Q: The target is an Arc family DNA-binding protein from Pseudomonas: MSDKKQQAAYPLRMPPSLREAVEQAAHESKRSVNAEIISRLELSLAAEQRLTEFISAERARELSDIVERNLPKKLRDAFQAEIYSAAQGGAGGVVVSGQYLGLDPDVEAHEAIMSDVVRELREAGYGADRFSFYEIDITFYPEEAAE

The starting antibody Fv, numbered sequentially along each chain, is: VH: EVKLHQSGAELVNPGASVKISCKAPGYHIRNLTIEWVKQRPGHGLEWIGEIQLGDGDTNYNEKFKDKATFTADTSSNTAYMQLSSLTSDDSAVYYCAKNSFAYWGQGTTVTVSS VL: DIELTQSPSSMYASLGERVTITCKASQDVGNQLNWFQQKPGKSPKTLIYHANDLRDGVPSRFSGSGSGQDYSLIISSLEFEDMGIYYCLQTHSDPYTFGGGTKLELK

Predicted complex (target, then binder):
């Protein structure tokens, strides 16, 4: 028996704008265009199967692990976007929250992520006052910075 | 050093209204939320509600929804609370606070004369 | 509404004594519980957020513990400046609610 046969190719025509978007997504996810397409098709078909059966517990753990590994980048990107938006509006700071970004007080590792974010903000020259599990008061002009 | 500055004490007649201000000095902070709290001697502390500066989004304690009205002036980092139809039960010290109560204003005493 | 029950309502303690003040919530507040101190004629000063995280500038003799419905504020070695009234506050659910306070007096 042979379990090393390559999968048969299926010729697929994509509109140029769709191909470009998929190529960008694959680059950001650090995987091939083929792997990106397959992953998105699997998620789409699994959504239909959810109407008739549950995903396995093993598959759910795999998805959760992927989300957990990406959480630090997700938080930093979101907070950076809020900083840019506030600065472009002429504000001197912004209050940011990880509450709807997947940050969970019941997960011990998430505390360390937030502690790291605060340290990085302070290293970059911000005033950073974490005042709840989810929230940081980020100031662009730290008090007591006299020249 | 002072994170929130409130307007001064008020002596008012029953049935009148009063408007208390709460200013975060310095530059504008986006997404700043101001909390309002009532303290009467012997009655402890009661949360009145909150307002988010910027979008003006408000959330009232149901007990106070017909008593208090929150407004804000985002350009001056100032929140306002108006108390209406004042009675002797409204005589209290009113505090503002920010950042989930990490910082408190100095308090504003409202006295409703008899 | 979530009711917060503080114990004791008042107490006397000696300098250097370990002091424990408790706050029991009527339901799980997910560590969204703050502790603050108020001295007569002064505004509140928040000591602890998120059940056990010390605010900057608060002396290290203060600590918080607990989870779920049961929380404590601990002063490891009482100092004269620690006299006042201590409150807990939950921000887990609307309306936010305060404990009734614990008055701490020098013996």
């Amino acid at each position: 028996m042979s379990d090393k046969k390559q999968q048969a190719a299926y010729p697929l025509r994509m509109p140029p704008s769709l191909r470009e978007a998929v190529e960008q997504a694959a680059h950001e996810s650090k995987r091939s265009v083929n792997a990106e397409i397959i992953s998105r098709l699997e998620l789409s078909l699994a959504a239909e199967q959810r109407l008739t059966e549950f995903i396995s517990a093993e598959r759910a753990r795999e998805l959760s692990d992927i989300v957990e590994r990406n959480l630090p980048k997700k938080l930093r990107d979101a907070f950076q976007a809020e900083i840019y938006s506030a600065a472009q509006g002429g504000a001197g700071g912004v209050v940011v929250s990880g509450q709807y970004l997947g940050l969970d007080p019941d997960v011990e590792a998430h505390e360390a992520i937030m502690s790291d974010v605060v340290r990085e903000l302070r290293e970059a020259g911000y005033g950073a006052d974490r005042f709840s599990f989810y929230e940081i008061d980020i100031t662009f002009y730290p008090e007591e910075a006299a020249e | 050093e002072v994170k929130l500055h409130q307007s001064g004490a008020e002596l008012v007649n029953p049935g009148a209204s009063v408007k208390i201000s709460c200013k975060a000095p310095g530059y504008h902070i986006r997404n700043l939320t101001i909390e309002w709290v009532k303290q009467r001697p012997g009655h402890g502390l009661e949360w009145i509600g909150e307002i988010q500066l910027g979008d003006g989004d408000t959330n009232y304690n149901e007990k106070f929804k017909d008593k208090a009205t929150f407004t804000a002036d985002t350009s001056s980092n100032t929140a306002y609370m108006q108390l209406s139809s004042l009675t002797s039960d409204d005589s209290a010290v009113y505090y503002c606070a920010k950042n989930s109560f990490a910082y408190w204003g100095q308090g504003t005493t409202v006295t409703v004369s008899s | 509404d979530i009711e917060l029950t503080q114990s004791p309502s008042s107490m006397y303690a000696s300098l250097g004594e370990r002091v424990t003040i408790t706050c029991k919530a009527s339901q799980d507040v997910g560590n969204q519980l703050n502790w603050f101190q108020q001295k007569p004629g002064k505004s509140p000063k928040t000591l602890i957020y998120h059940a056990n995280d010390l605010r900057d500038g608060v002396p290290s003799r203060f600590s918080g513990s607990g989870s779920g419905q049961d929380y404590s504020l601990i002063i490891s070695s009482l100092e004269f400046e620690d006299m006042g009234i201590y409150y807990c506050l939950q921000t887990h659910s609307d309306p936010y609610t305060f404990g009734g306070g614990t008055k701490l007096e020098l013996k």

A: All structures here are computed, and so is every judgement of whether a change raises, lowers or preserves binding.

Q: With H: and L: marking the antibody's heavy and light chains, and target residues unprefixed, do H:Y27A, H:R30G and H:N31Y together strengthen its hold on the target?

A: No, predicted binding gets much weaker. All three sit in CDR-H1. In the starting design, H:Y27 lies against G92 and Y141, H:R30 hydrogen bonds to S85 and pairs its backbone with G93 and V95, and H:N31 hydrogen bonds to the V95 backbone. The variant cannot be placed reliably, so its contacts are unknown. A flexible glycine and a bulky tyrosine may upset the pairing with this target strand, but no single mutation can be blamed.

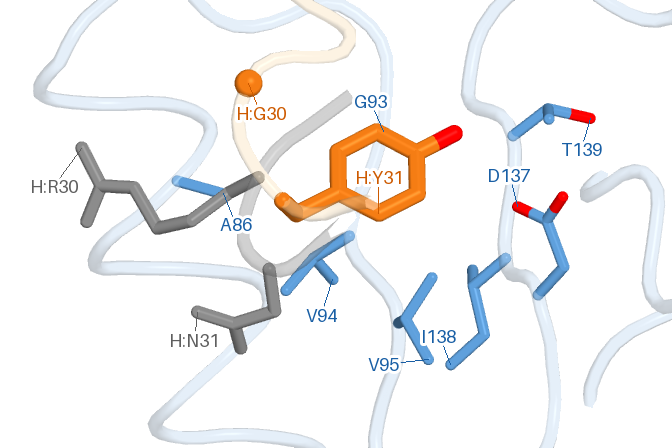
H:N31Y and H:R30G overlaid on the earlier pose near G93, V94 and V95, with old side chains gray, new ones orange and target residues blue. Only one of the repeated predictions is pictured each time, with dashes for its possible hydrogen bonds; the text follows the consensus of the predictions, so the two can differ.

Q: Is binding diminished in the design with H:A102L and L:R55A?

A: Yes, it is predicted to fall sharply. H:A102, in CDR-H3, only grazes F131, while L:R55, in CDR-L2, forms a salt bridge with D129. No dependable pose emerges for the variant. Alanine cannot supply that charge pair, and leucine may crowd F131, though their effects are not separated here.

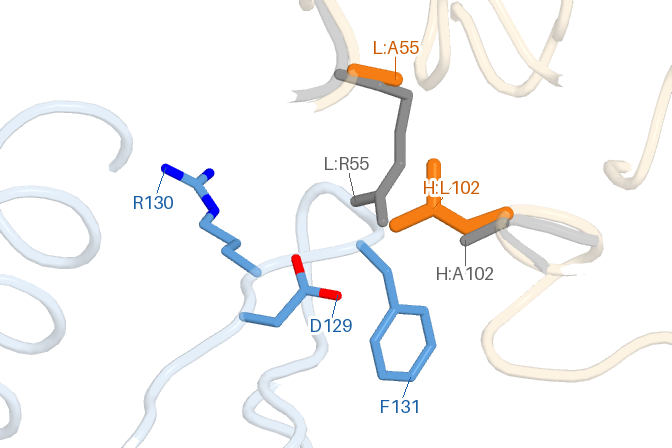
L:R55A and H:A102L overlaid on the earlier pose beside D129, R130 and F131.

Q: Is H:N99Y favourable or unfavourable for binding?

A: Unfavourable, by prediction. H:N99, in CDR-H3, rests against F131 and hydrogen bonds to D137. The tyrosine variant's placement is uncertain, but a large ring probably cannot fit where the compact amide does and still make that bond.

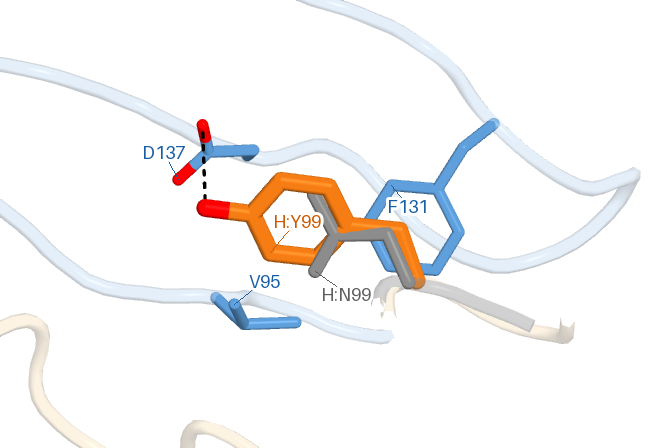
H:N99Y with V95, F131 and D137.

Q: Which direction does binding move with H:I29S, H:N31D and H:Y103R?

A: Downward, in the model. Beforehand, H:I29 lies against G93 and V94, H:N31 bonds to the V95 backbone, and H:Y103 of CDR-H3 hydrogen bonds to D129. There is no trustworthy pose afterwards. Serine offers less nonpolar surface, aspartate has no side-chain hydrogen to donate, and arginine may not suit the tyrosine's place despite the acid nearby. Any of these could contribute.

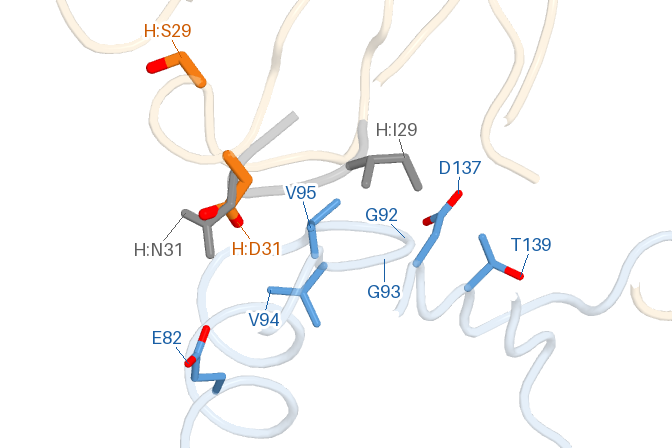
H:N31D and H:I29S with G93, V94, V95 and D137.

Q: Does H:N31L on its own tighten the hold?

A: No, computed binding weakens. Leucine is near asparagine in size and might seem a good neighbour for V95, but its side chain cannot hydrogen bond to that residue's backbone. The pose is unresolved, so this is an inference, though it fits the tyrosine and aspartate designs, which also give up the amide.

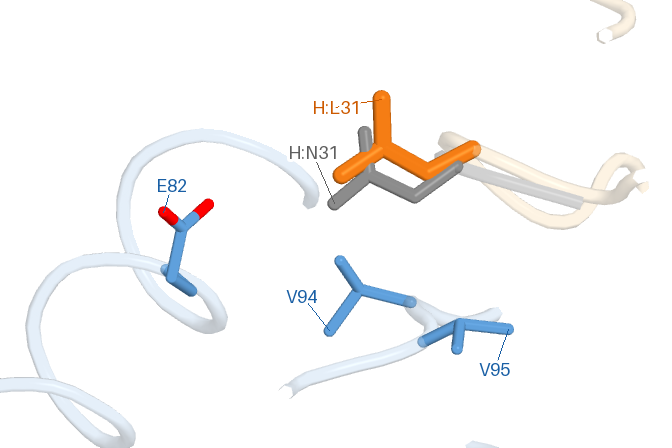
H:N31L with E82, V94 and V95.

Q: Is binding reduced in the L:R55E design?

A: Yes, the predicted loss is large. The arginine that pairs with D129 becomes an acid, and the antibody no longer settles into a reliable position. Repulsion probably replaces attraction. Along with the earlier design containing L:R55A, this suggests that D129 needs a positive partner.

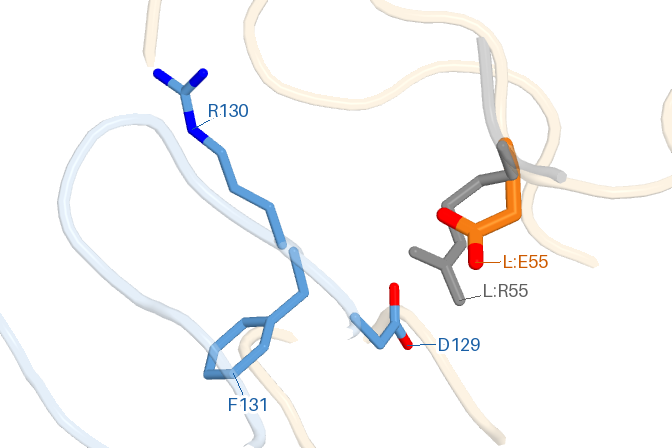
L:R55E overlaid on the earlier pose beside D129, R130 and F131.

Q: Would you call H:L32S favourable or unfavourable?

A: Neither; it looks neutral in the prediction. Leucine and serine alike only brush V95 from this CDR-H1 position. Elsewhere, H:A102 settles against F131, while H:H28 loses contact with A91 and H:N99 fits less closely against D137. Position 32 seems to contribute little directly. The starting sequence remains the working design.

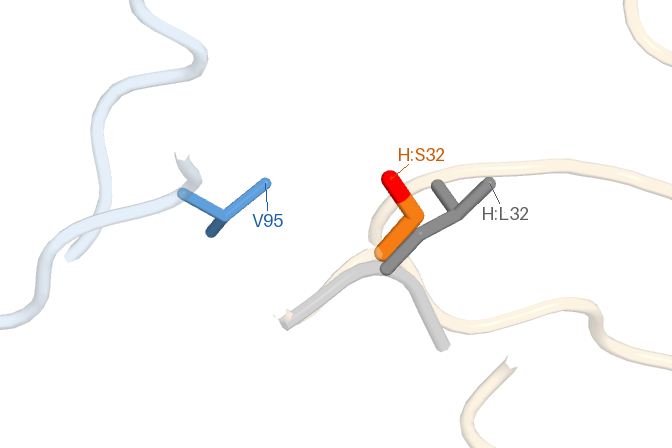
H:L32S beside V95.

Q: Which way does binding go with H:Y27N?

A: Nowhere; computed binding stays about flat. The tyrosine's contacts with G92 and Y141 fade to a light touch with asparagine, while H:K98 gains a salt bridge with D137. Either the ring matters little or the new charge pair compensates. The mutation is not kept.

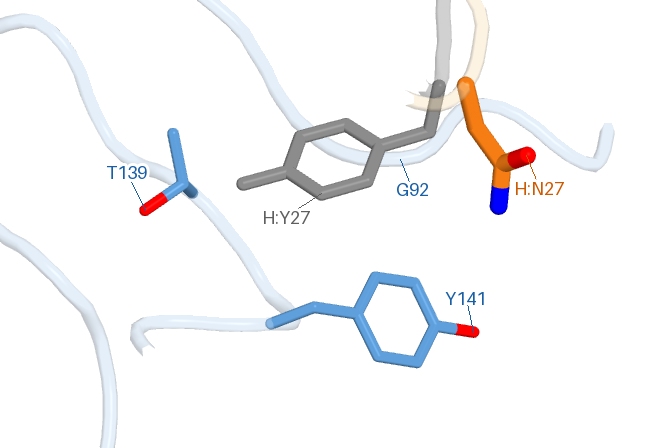
H:Y27N with G92, T139 and Y141.

Q: Do H:Y27D, H:Y103R and L:H50F strengthen the interaction?

A: No, it is expected to weaken. They replace the ring beside G92 and Y141, the hydroxyl that bonds to D129, and the CDR-L2 histidine that leans on F133. The variant's pose is too uncertain to show what takes their place. H:Y103R has now appeared in two weaker designs, which casts suspicion on it, but it is accompanied by other mutations in both.

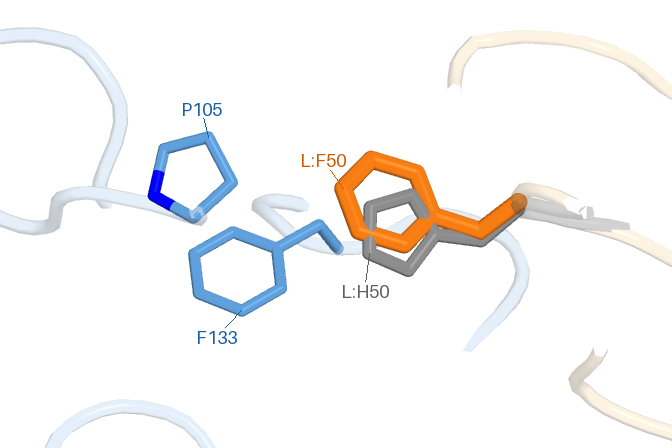
L:H50F overlaid on the earlier pose near P105 and F133.

Q: Is binding diminished with H:S100R?

A: No; it is predicted to be enhanced. Serine at this CDR-H3 position contacts only F131. Arginine keeps that contact and extends to E135, forming a salt bridge. A long, basic side chain seems well suited to lying along the aromatic ring and reaching the acid beyond. This becomes the working design.

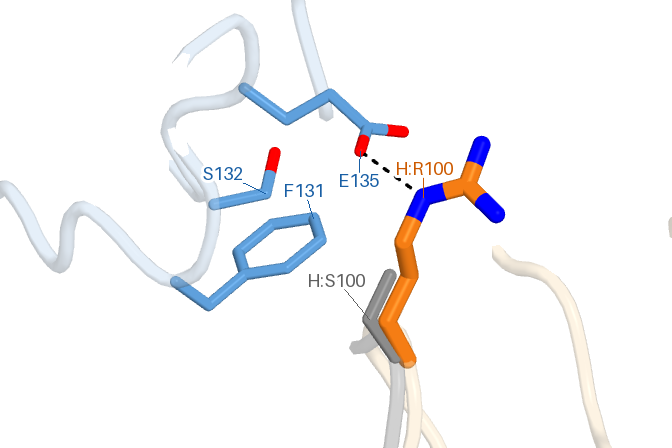
H:S100R with F131, S132 and E135.

Q: On that background, is H:Q52N with H:R100K favourable or unfavourable?

A: Favourable, according to the prediction. Lysine preserves the F131 contact and the E135 salt bridge, although it nestles less against E135 than arginine does. Position 52, in CDR-H2, has no consistent target contact as either residue. The contacts do not explain the gain, and neither mutation can take the credit alone. Both enter the working design.

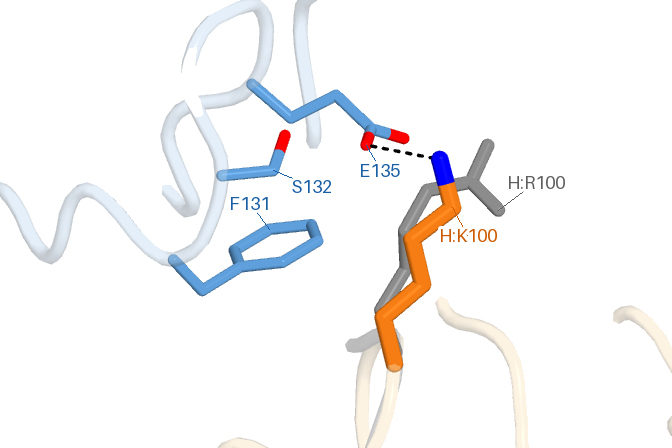
H:R100K with F131, S132 and E135.

Q: Where does binding move with H:I29R, H:L32F and L:D53K?

A: Upward, by a large predicted margin. In CDR-L2, L:D53 sits close to the like-charged E111, on a target helix; lysine turns that apparent repulsion into a salt bridge. H:R29 exchanges isoleucine's contacts with G93 and V94 for a hydrogen bond to the G89 backbone and backbone pairing with G92. H:F32, like leucine, only skims V95.

Nearby, H:R30 gives up its bonds to S85, lies along G92 and G93, and gains a salt bridge with D137, while H:H28 leaves A91. Better charge matching and a reseated CDR-H1 are both plausible causes, but the mutations' shares are unknown. All three are carried forward.

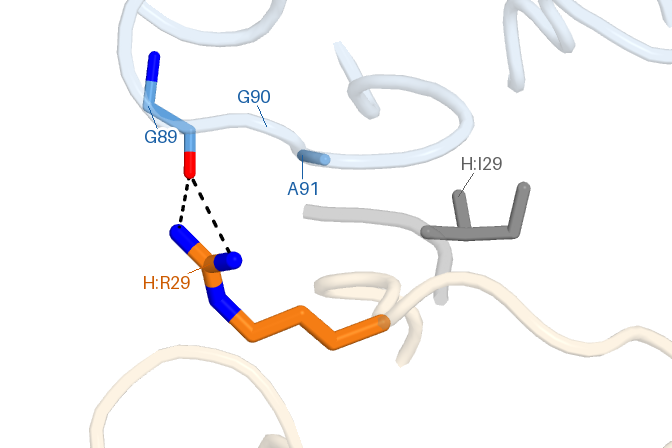
H:I29R near G89, G90 and A91, with the previous antibody overlaid on the new pose.

Q: Does H:Y27W give a stronger hold?

A: No, modelled binding stays roughly where it is. In the current working design, H:Y27 makes only glancing contact with E144. Tryptophan rests against G92 and Y141, yet the added contact brings no clear benefit. As with asparagine earlier, this position appears tolerant. Tyrosine stays.

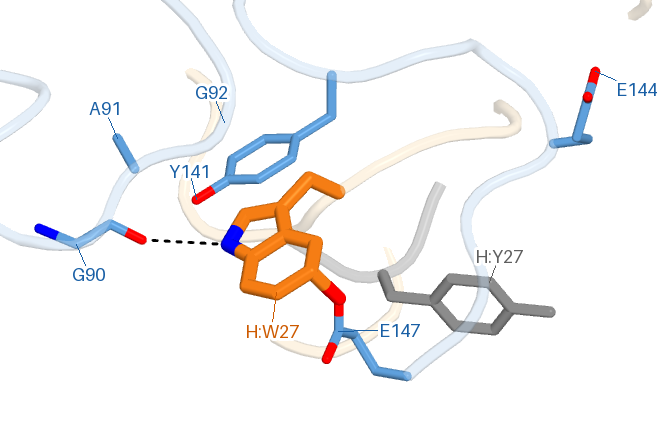
H:Y27W with G92, Y141 and E144.

Q: Is binding diminished in the design with H:H28S and H:N99S?

A: Yes, greatly, in the prediction. H:H28 lies against G92 and Y141 and hydrogen bonds to E144; serine retains only the Y141 contact. H:S99 still meets F131 but loses asparagine's hydrogen bond to D137. H:Y103 picks up a hydrogen bond to D129, which evidently does not make up the difference. Serine is probably too short at these positions. The loss cannot be divided between them, although H:N99Y also points to the value of asparagine. Neither mutation is kept.

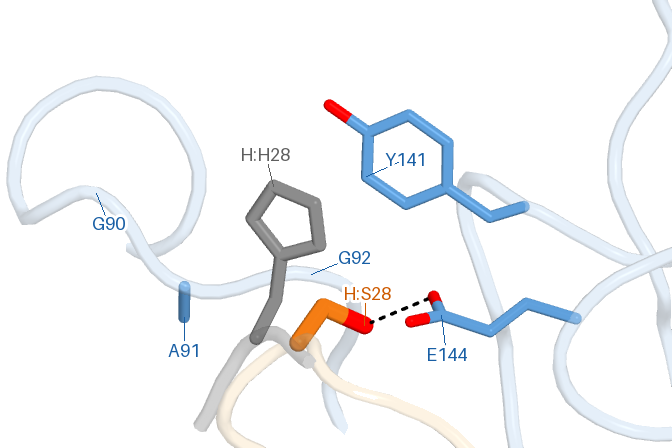
H:H28S with G92, Y141 and E144.

Q: Which design comes out best overall?

A: The one carrying H:I29R, H:L32F, H:Q52N, H:S100K and L:D53K. It has a confidently modelled interface and is predicted to bind far better than the start: VH: EVKLHQSGAELVNPGASVKISCKAPGYHRRNFTIEWVKQRPGHGLEWIGEINLGDGDTNYNEKFKDKATFTADTSSNTAYMQLSSLTSDDSAVYYCAKNKFAYWGQGTTVTVSS VL: DIELTQSPSSMYASLGERVTITCKASQDVGNQLNWFQQKPGKSPKTLIYHANKLRDGVPSRFSGSGSGQDYSLIISSLEFEDMGIYYCLQTHSDPYTFGGGTKLELK

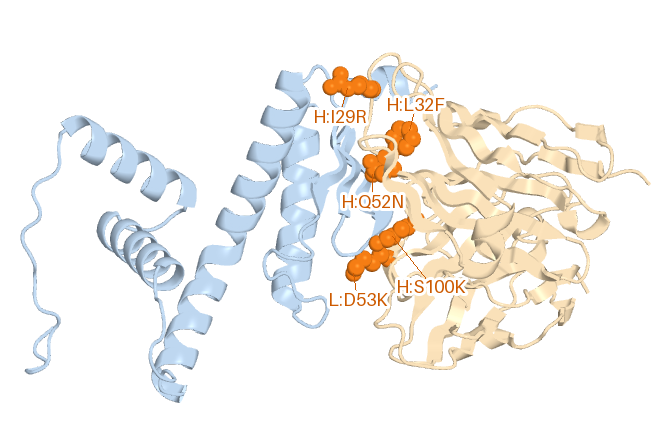
The whole final complex, with the target pale blue, the antibody pale orange and side chains that differ from the start as orange spheres.

Q: What does this target want from a binder?

A: The predictions favour positive side chains facing its acids: L:R55 at D129, lysine or arginine at H:100 for E135, H:R30 and H:K98 at D137, and L:K53 at E111. Single mutations support this most directly at L:55 and H:100. Charge has to match locally, since the acidic L:D56 pairs with R122.

They also favour compact amides at H:31 and H:99, bonding to the V95 backbone and D137, and a CDR-H1 that follows the glycine-rich stretch, with H:R29 bonding to G89 and G92 and H:H28 reaching Y141 and E144. The target's aromatic F131 and F133 are covered by CDR-H3, L:Y49 and L:H50.

The changes to avoid are an acid facing D129, leucine at H:31, tyrosine at H:99, and shortening H:H28 and H:N99 together. H:27 and H:32 appear more forgiving, but changing either alone brings no clear predicted gain.